# Reshaping a nanobody against a DUF3368 domain-containing protein

The starting design is a nanobody that rests its three CDR loops and a little framework on a mostly helical face of the target, a bacterial DUF3368 domain-containing protein.

Target sequence: MPDAWIINASPLILFARINRLDLFGQLAPNIHIPATVLEEVSSGAAKDSSAHRAIAWAKAYQCPNIPVPPSVERWDLGPGETQVIARCLAGNFWAVLDDRMARRCISAHNLNMIGSLGVILRAKDRGLIDTAKPWVYKLREAGMYVSEELIQQALAALGEGP

Starting nanobody: QVQLQESGGGLVQAGGSLRLSCAASGSSLSDYLVDWDRQAPGKQRELVATILIRGGTEYADSVKGRFTISRDNAKNTVYLQMNSLKPEDTAVYYCNALKRVGRGFYAEYWGQGTQVTVSS

A model of the two together, with the target as the first chain:
């Protein structure tokens, strides 16, 4: 069990859009959100009213940025993703992020992560939601980039096939 | 379109060496993050080694010190030098190329895989 989840901008925005930011608090033992991640969410706020809800919710969990090790910096990830991964190297934490290249970096550093799709699947498994399928499709409608093939594989693993 | 072709697999005794090649056609690999992944029977595919666009490398703990990934942009090829091979290295090895093409958008290509079998 990790000490905390370190949450990136994409999951924050997506779960704000589906009105389920509550799932993070119900699933994570603690939550930390780097200052750079909040800056990224804030830069989109004028274009997305859900960003205001994400910022309001996330401020309680804000933590300062930390120095980035060269082994993470050389991946040329986004600034928020970089801070999330740097924190995960400094403690027993799970990264909450969706970016494919960030996932490769996580894997290369033998760190743990959960993506937005995984949060829904874990919520179902923990009994926080009755079925995963409608929430997974709401996430995709909200902007989660995921193939139908991956969705079907994930739902089948939960016994929610077609 | 990028097409990736792995080669260099085969049967080798424990303690032996193999060199895998991932040759690309259709586009230059110089703009891509390139991985070697492997999948043993009944197991999930796992990352083995990564070479970044600027030349940095990362390795899974299980292969550090034994495997070396390298890139030859003139030949449009990425290599995996595998030394001190162990039976647990037995797997199909896949080459993967990944490039960011926009915010949150990627081009990703996989090779068909090459079998590596390490006998005791």
């Amino acid at each position: 069990m990790p000490d905390a989840w370190i949450i990136n901008a994409s999951p924050l925005i997506l779960f704000a859009r589906i009105n389920r930011l509550d799932l993070f608090g119900q699933l994570a033992p603690n939550i930390h959100i780097p200052a750079t991640v909040l800056e990224e969410v804030s830069s989109g706020a004028a274009k997305d009213s859900s960003a205001h809800r994400a910022i309001a919710w996330a401020k309680a969990y804000q933590c300062p940025n930390i120095p980035v090790p060269p082994s993470v910096e050389r991946w040329d990830l986004g600034p928020g993703e970089t801070q999330v991964i740097a924190r995960c190297l400094a403690g027993n934490f799970w990264a909450v992020l969706d970016d494919r290249m960030a996932r490769r970096c996580i894997s290369a550093h033998n760190l743990n992560m959960i993506g937005s799709l995984g949060v829904i699947l874990r919520a179902k498994d923990r009994g926080l939601i009755d079925t995963a399928k409608p929430w997974v499709y709401k996430l995709r409608e909200a902007g989660m980039y995921v193939s139908e093939e991956l969705i079907q594989q994930a739902l089948a693993a939960l016994g929610e096939g077609p | 379109q990028v097409q990736l072709q792995e080669s260099g697999g085969g049967l080798v005794q424990a303690g032996g060496s193999l060199r895998l090649s991932c040759a690309a056609s259709g586009s230059s690999l110089s703009d891509y993050l390139v991985d070697w992944d492997r999948q043993a029977p009944g197991k999930q595919r796992e990352l083995v080694a990564t070479i970044l666009i600027r030349g940095g490398t990362e390795y899974a703990d299980s292969v550090k010190g034994r495997f070396t990934i390298s890139r030859d942009n003139a030949k449009n090829t990425v290599y995996l030098q595998m030394n001190s091979l162990k039976p647990e290295d037995t797997a199909v090895y896949y080459c993967n190329a990944l490039k960011r093409v926009g915010r949150g958008f990627y081009a990703e290509y996989w090779g068909q895989g090459t079998q590596v079998t390490v006998s005791s």

Numbering is sequential along each chain, not by an antibody scheme. Binder L33, T50 and L52 gather around target W75, while binder L98 and Y106 cover target R100 and M101. Salt bridges add to this packing, including binder D35 to target R104 and binder R54 to target D76.

All structures and binding changes here are a computational model's predictions, not observations. Each variant is made from, and compared with, the best design so far, called the template. Substitutions are always in the binder.

1. G56, in CDR2, only grazes target R74. Would swapping in G56A be an upgrade for predicted binding? No, it is more of a wash, and the template stays. Alanine grazes the same arginine, while binder T57 loses its backbone hydrogen bond to it. The added methyl group seems to offer little.

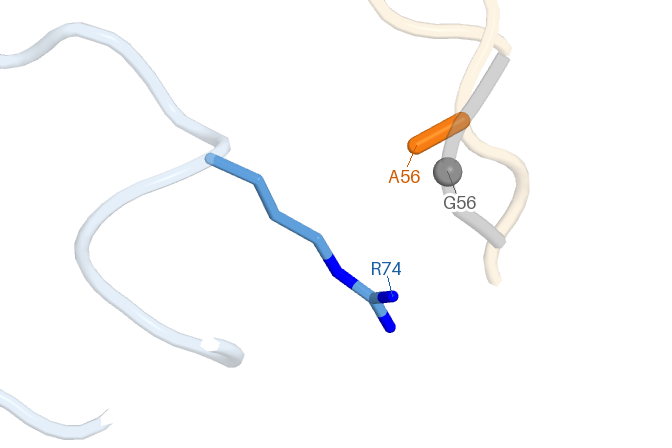
Close-up of G56A near target R74, with the old side chain in gray, the new one in orange and target residues in blue. Here and below, any dashes link polar atoms that lie close in one sampled model; only those that persist from model to model count as bonds in the text.

2. L52Y and T57Y put two tyrosines into CDR2, where L52 lies against target R74 and W75 and T57 makes a backbone hydrogen bond to target R74. True or false: this variant is predicted to bind less tightly than the template? True, far less tightly, and it is dropped. The nanobody can no longer be placed reliably on the target. Two large rings may crowd this edge, though neither can be blamed alone.

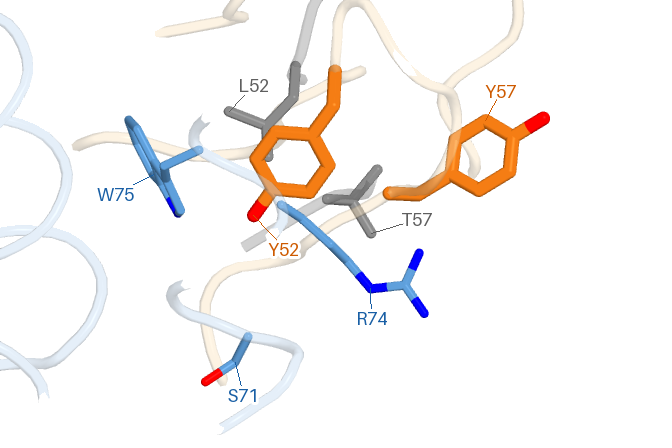
Close-up of L52Y and T57Y with target S71, R74 and W75.

3. D35G removes a CDR1 side chain that presses on target R104 and forms a salt bridge with it. Is it true that this boosts predicted affinity? Yes, it rises sharply, and the variant becomes the template. Glycine hardly reaches target R104, but binder L33 and N96 now pack against that arginine. The freed space probably lets it settle in a way that outweighs the lost bridge.

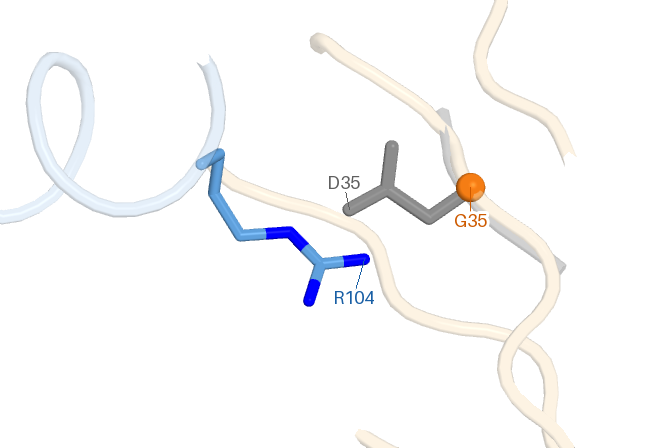
Close-up of D35G with target R104.

4. G56A returns on the new template, where G56 has no lasting target contact. Is modelled binding improved or set back? Neither; it is on par, and glycine stays. Alanine now rests against target R74, but so small a contact apparently adds little.

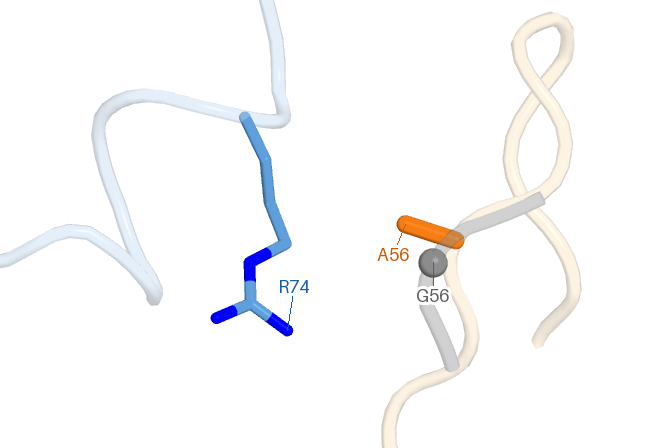
Close-up of G56A with target R74.

5. Y106, in CDR3, hydrogen-bonds to target D99 and lies across target D99, R100 and M101. Suppose Y106L is swapped in: is that an upgrade? No, it is a large predicted downgrade, and it is discarded. Leucine still touches target R100 and M101 but loses target D99. Binder R100 gains a bridge to target E81, while binder L33 and L98 each lose a contact. Tyrosine's reach and hydroxyl probably both matter.

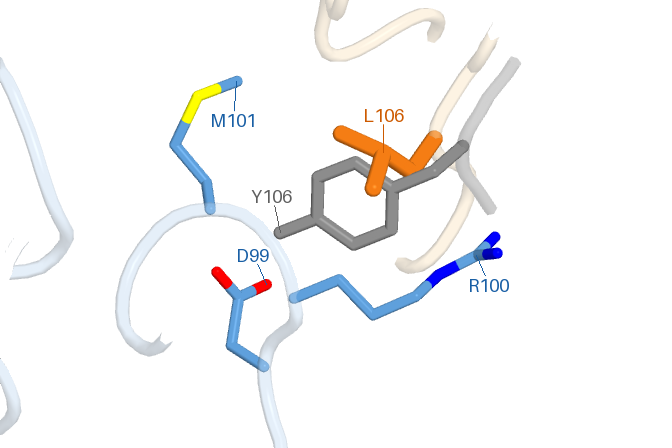
Close-up of Y106L with target D99, R100 and M101.

6. I53R in CDR2 and A107D in CDR3 add charges at positions with no regular target contact. True or false: the pair weakens predicted binding? False; it tightens it, and both substitutions join the template. Neither new residue holds a target contact, and binder E58 shifts its packing from target W75 to H109. These contacts do not explain the gain or show which substitution supplies it.

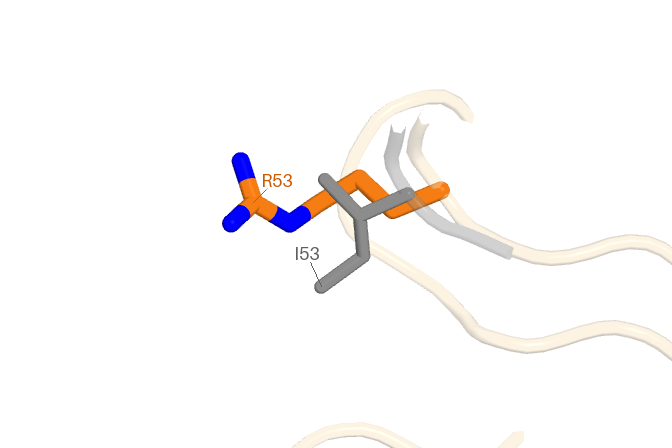
Close-up of I53R, with no target residue near enough to draw.

7. Y106L is tried on this template too, where the tyrosine still bonds to target D99 and covers target D99, R100 and M101. Would it boost affinity now? No, computed affinity falls steeply, and tyrosine stays. Leucine touches only target R100, and binder N96 stops packing against target R104. The repeat suggests that a simple hydrophobic side chain cannot replace the ring and its hydroxyl.

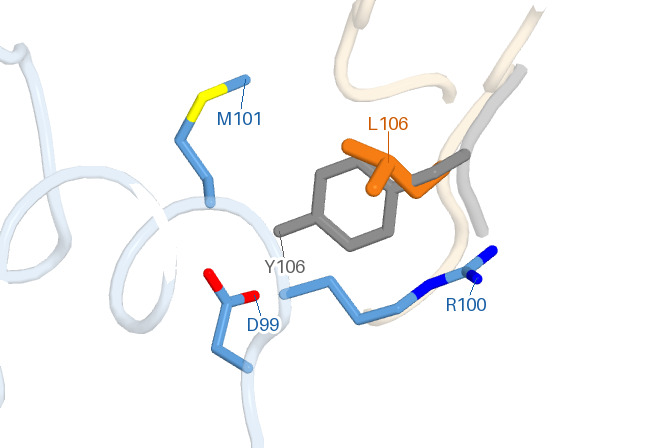
Close-up of Y106L beside target D99, R100 and M101.

8. N96S shortens a CDR3 residue that both hydrogen-bonds to and leans on target R104. For binding, is that an improvement or a regression? A predicted regression, so asparagine remains. Serine keeps the hydrogen bond but not the packing, and binder L98 also loses touch with that arginine. The fit around the bond seems to count as well.

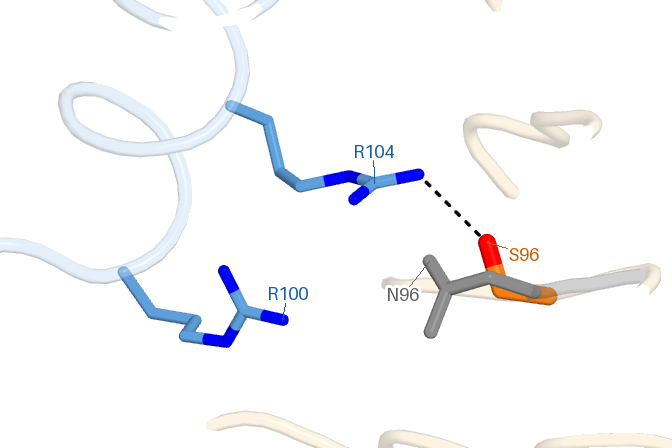
Close-up of N96S with target R100 and R104.

9. Binder R103, in CDR3, has no consistent partner on the target. Would R103Y be an upgrade? No, modelled binding is weaker, and arginine is kept. Tyrosine finds no partner either, while binder N96 loses its hydrogen bond to target R104 and binder E58 leaves target H109. The cost may be indirect, through loop shape or lost charge.

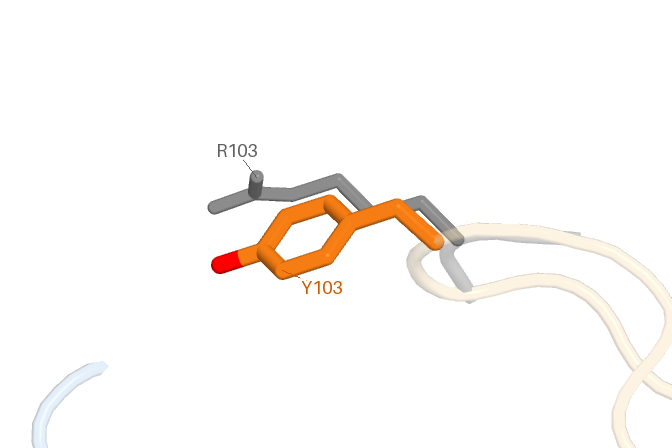
Close-up of R103Y, with no target residue close enough to show.

10. G104F puts a large ring on a CDR3 glycine that just brushes target Y145. True or false: the variant is expected to bind less tightly? True, and it is set aside. Phenylalanine makes no more of that contact than glycine does, and binder Y106 stops packing against target D99. Glycine may allow a loop shape that seats the binder's tyrosine.

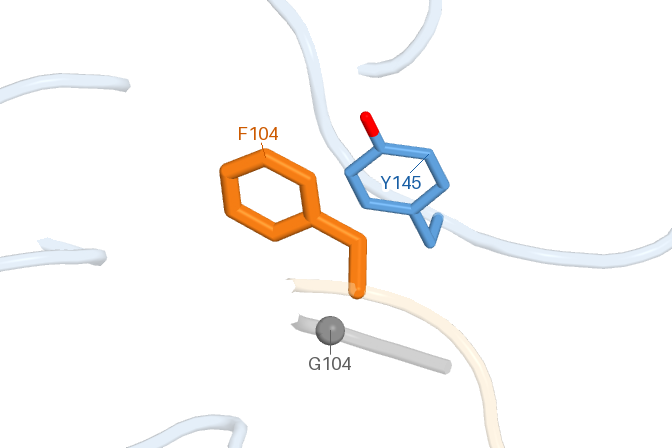
Close-up of G104F with target Y145.

11. Next door, binder F105 rests against target Y145. Is it true that F105I raises affinity? No, predicted affinity stays level, and the template is unchanged. Isoleucine makes no lasting target contact, which suggests that the contact between the two rings contributes little.

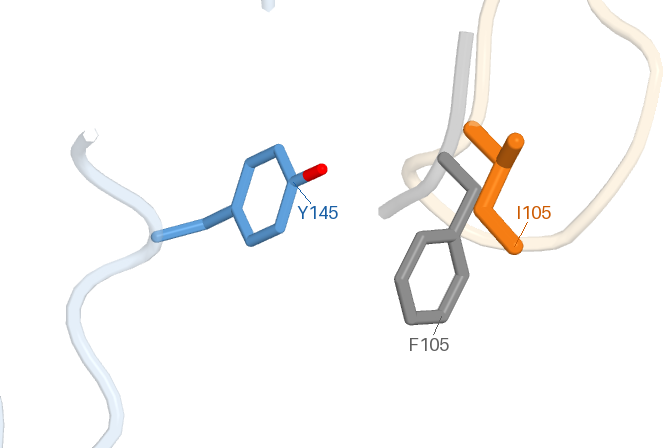
Close-up of F105I with target Y145.

12. L98, in CDR3, nestles among target R100, M101 and R104. Is L98H an improvement or a regression? A large regression in computed binding, so leucine stays. Histidine retains only target M101, and binder L47, T57 and E58 each lose a contact, although binder D61 gains a hydrogen bond to target N110. A flat, polar ring probably fits poorly between methionine and the arginines' hydrocarbon stems.

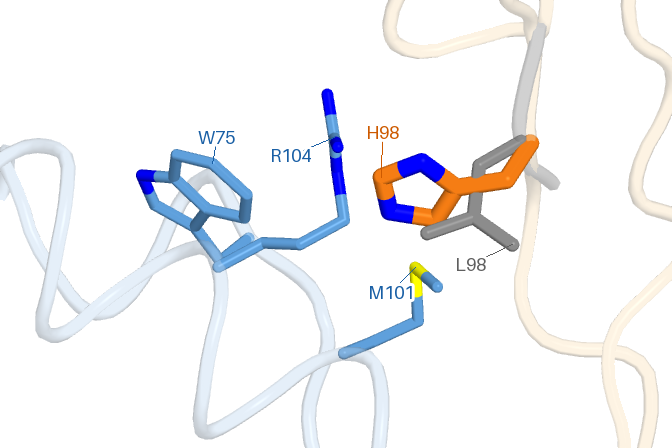
Close-up of L98H, with the old binder laid onto the new pose, showing target W75, M101 and R104.

13. L33, in CDR1, touches target W75, M101 and R104. Suppose L33F enlarges it: would binding be upgraded? No, the prediction is a downgrade, and the variant is dropped. Phenylalanine keeps only target M101. Binder R54 and E58 gain packing, but binder L47 comes away from target S107 and A108, so the bulkier ring may shift the whole nanobody.

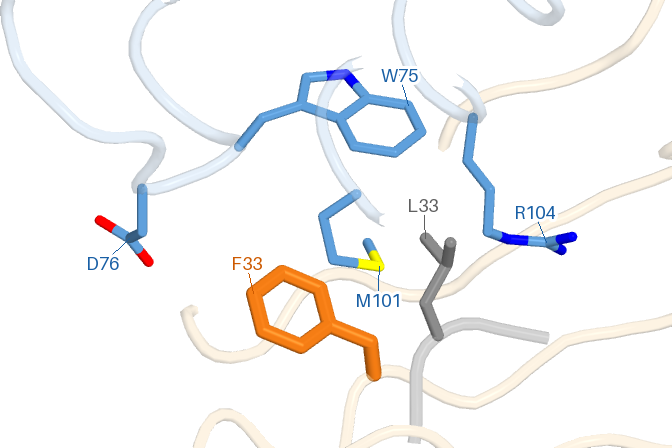
Close-up of L33F with target W75, D76, M101 and R104.

14. L33N replaces the same leucine, lying against target W75, M101 and R104, with a polar amide. True or false: this variant binds less tightly in the model? False; it is predicted to bind more tightly and becomes the template. Asparagine also keeps only target M101. Binder R54 gains a salt bridge to target E73 and packing against target D76, while binder T57 and E58 lose their bonds to target R74. Unlike phenylalanine, a compact residue may let CDR2 adjust without dislodging binder L47.

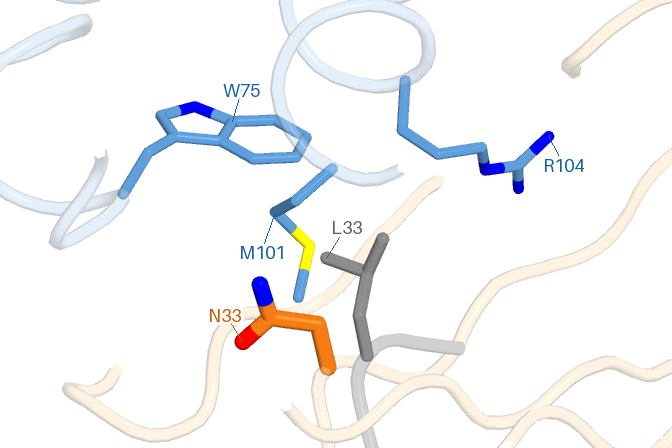
Close-up of L33N with target W75, M101 and R104.

15. Y59R changes a CDR2 residue that skims target A108, and L98S shrinks the leucine now touching target R100 and M101. Would they boost affinity together? No, predicted affinity drops greatly, and neither is kept. Arginine still only skims target A108, serine holds just target M101, and binder N33, N96 and Y106 each lose a contact. The missing leucine is the likelier cause, though the pairing prevents certainty.

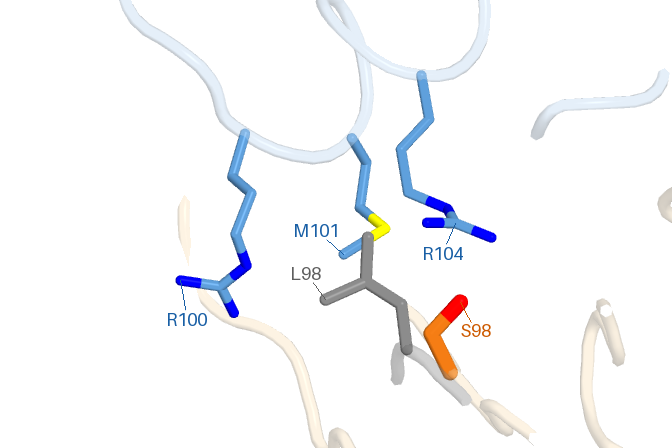
Close-up of L98S with target R100, M101 and R104.

16. Y59F and L98Y alter the same positions, one at the fringe of target A108, the other against target R100 and M101. Is this an improvement or a regression? A large predicted regression, and the template stands. Phenylalanine stays peripheral. The new tyrosine keeps target M101 and hydrogen-bonds to the backbone of target W75, and binder N33 and G55 gain hydrogen bonds too. Yet binder Y98 and Y106 both miss target R100, suggesting that the new bonds cannot repay the lost packing.

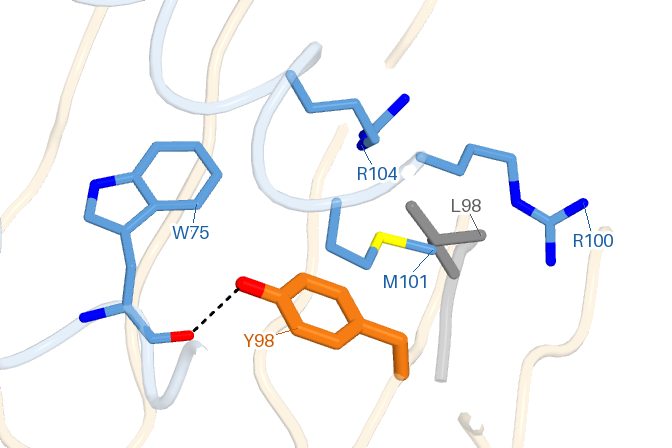
Close-up of L98Y with target W75, R100, M101 and R104.

17. N96G and R103A trim two CDR3 residues: N96 hydrogen-bonds to target R104, and R103 now forms a salt bridge with target E40. Would this swap be an upgrade? No, it is a downgrade in modelled binding and is not carried forward. Both interactions vanish, binder L98 moves from target R100 to R104, and binder W110 also meets target R104. Either lost interaction could be responsible.

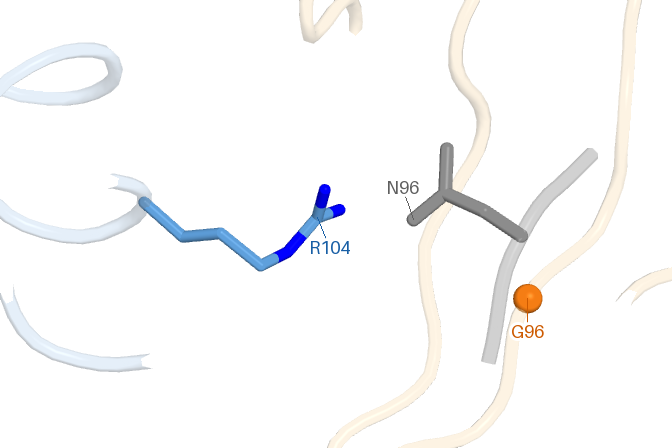
Close-up of N96G with target R104.

The best design overall is variant 14, which carries L33N, D35G, I53R and A107D. It is predicted to bind far better than the start, with a confidently modelled interface.

Final nanobody: QVQLQESGGGLVQAGGSLRLSCAASGSSLSDYNVGWDRQAPGKQRELVATILRRGGTEYADSVKGRFTISRDNAKNTVYLQMNSLKPEDTAVYYCNALKRVGRGFYDEYWGQGTQVTVSS

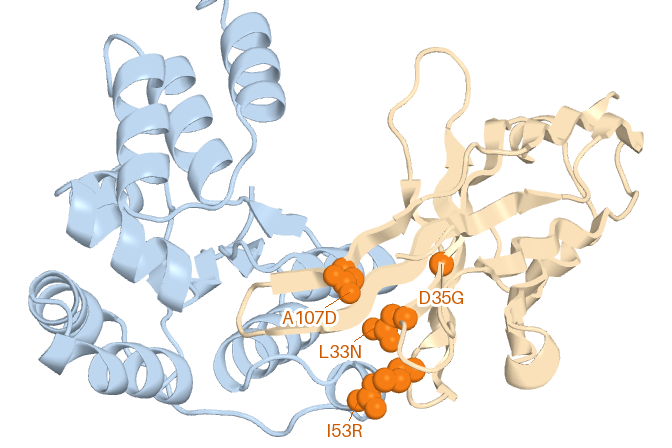
The whole final complex, with the target in pale blue, the binder in pale orange and side chains that differ from the start as orange spheres.

For this target, the predictions favor close packing over target D99, R100 and M101, supplied by leucine at binder position 98 and a hydrogen-bonding tyrosine at 106. Around target R104 they favor room at binder position 35 and asparagine at 96; in the final design, binder D37 provides a salt bridge there. Binder position 33 does best with compact, polar asparagine.

At the edges, the favored design keeps binder T50 and L52 against target W75, and binder L47 against target S107 and A108. Binder arginines 53, 54 and 103 meet the target's acidic D76, E73 and E40, although the benefit of I53R is never separated from that of A107D.

The predictions argue against replacing binder L98 or Y106, shortening binder N96, or adding aromatic bulk at binder positions 33, 103, 104, or 52 and 57 together. They also favor judging an interaction by its surroundings, since removing a salt bridge can help and a variant with new hydrogen bonds can still fare much worse.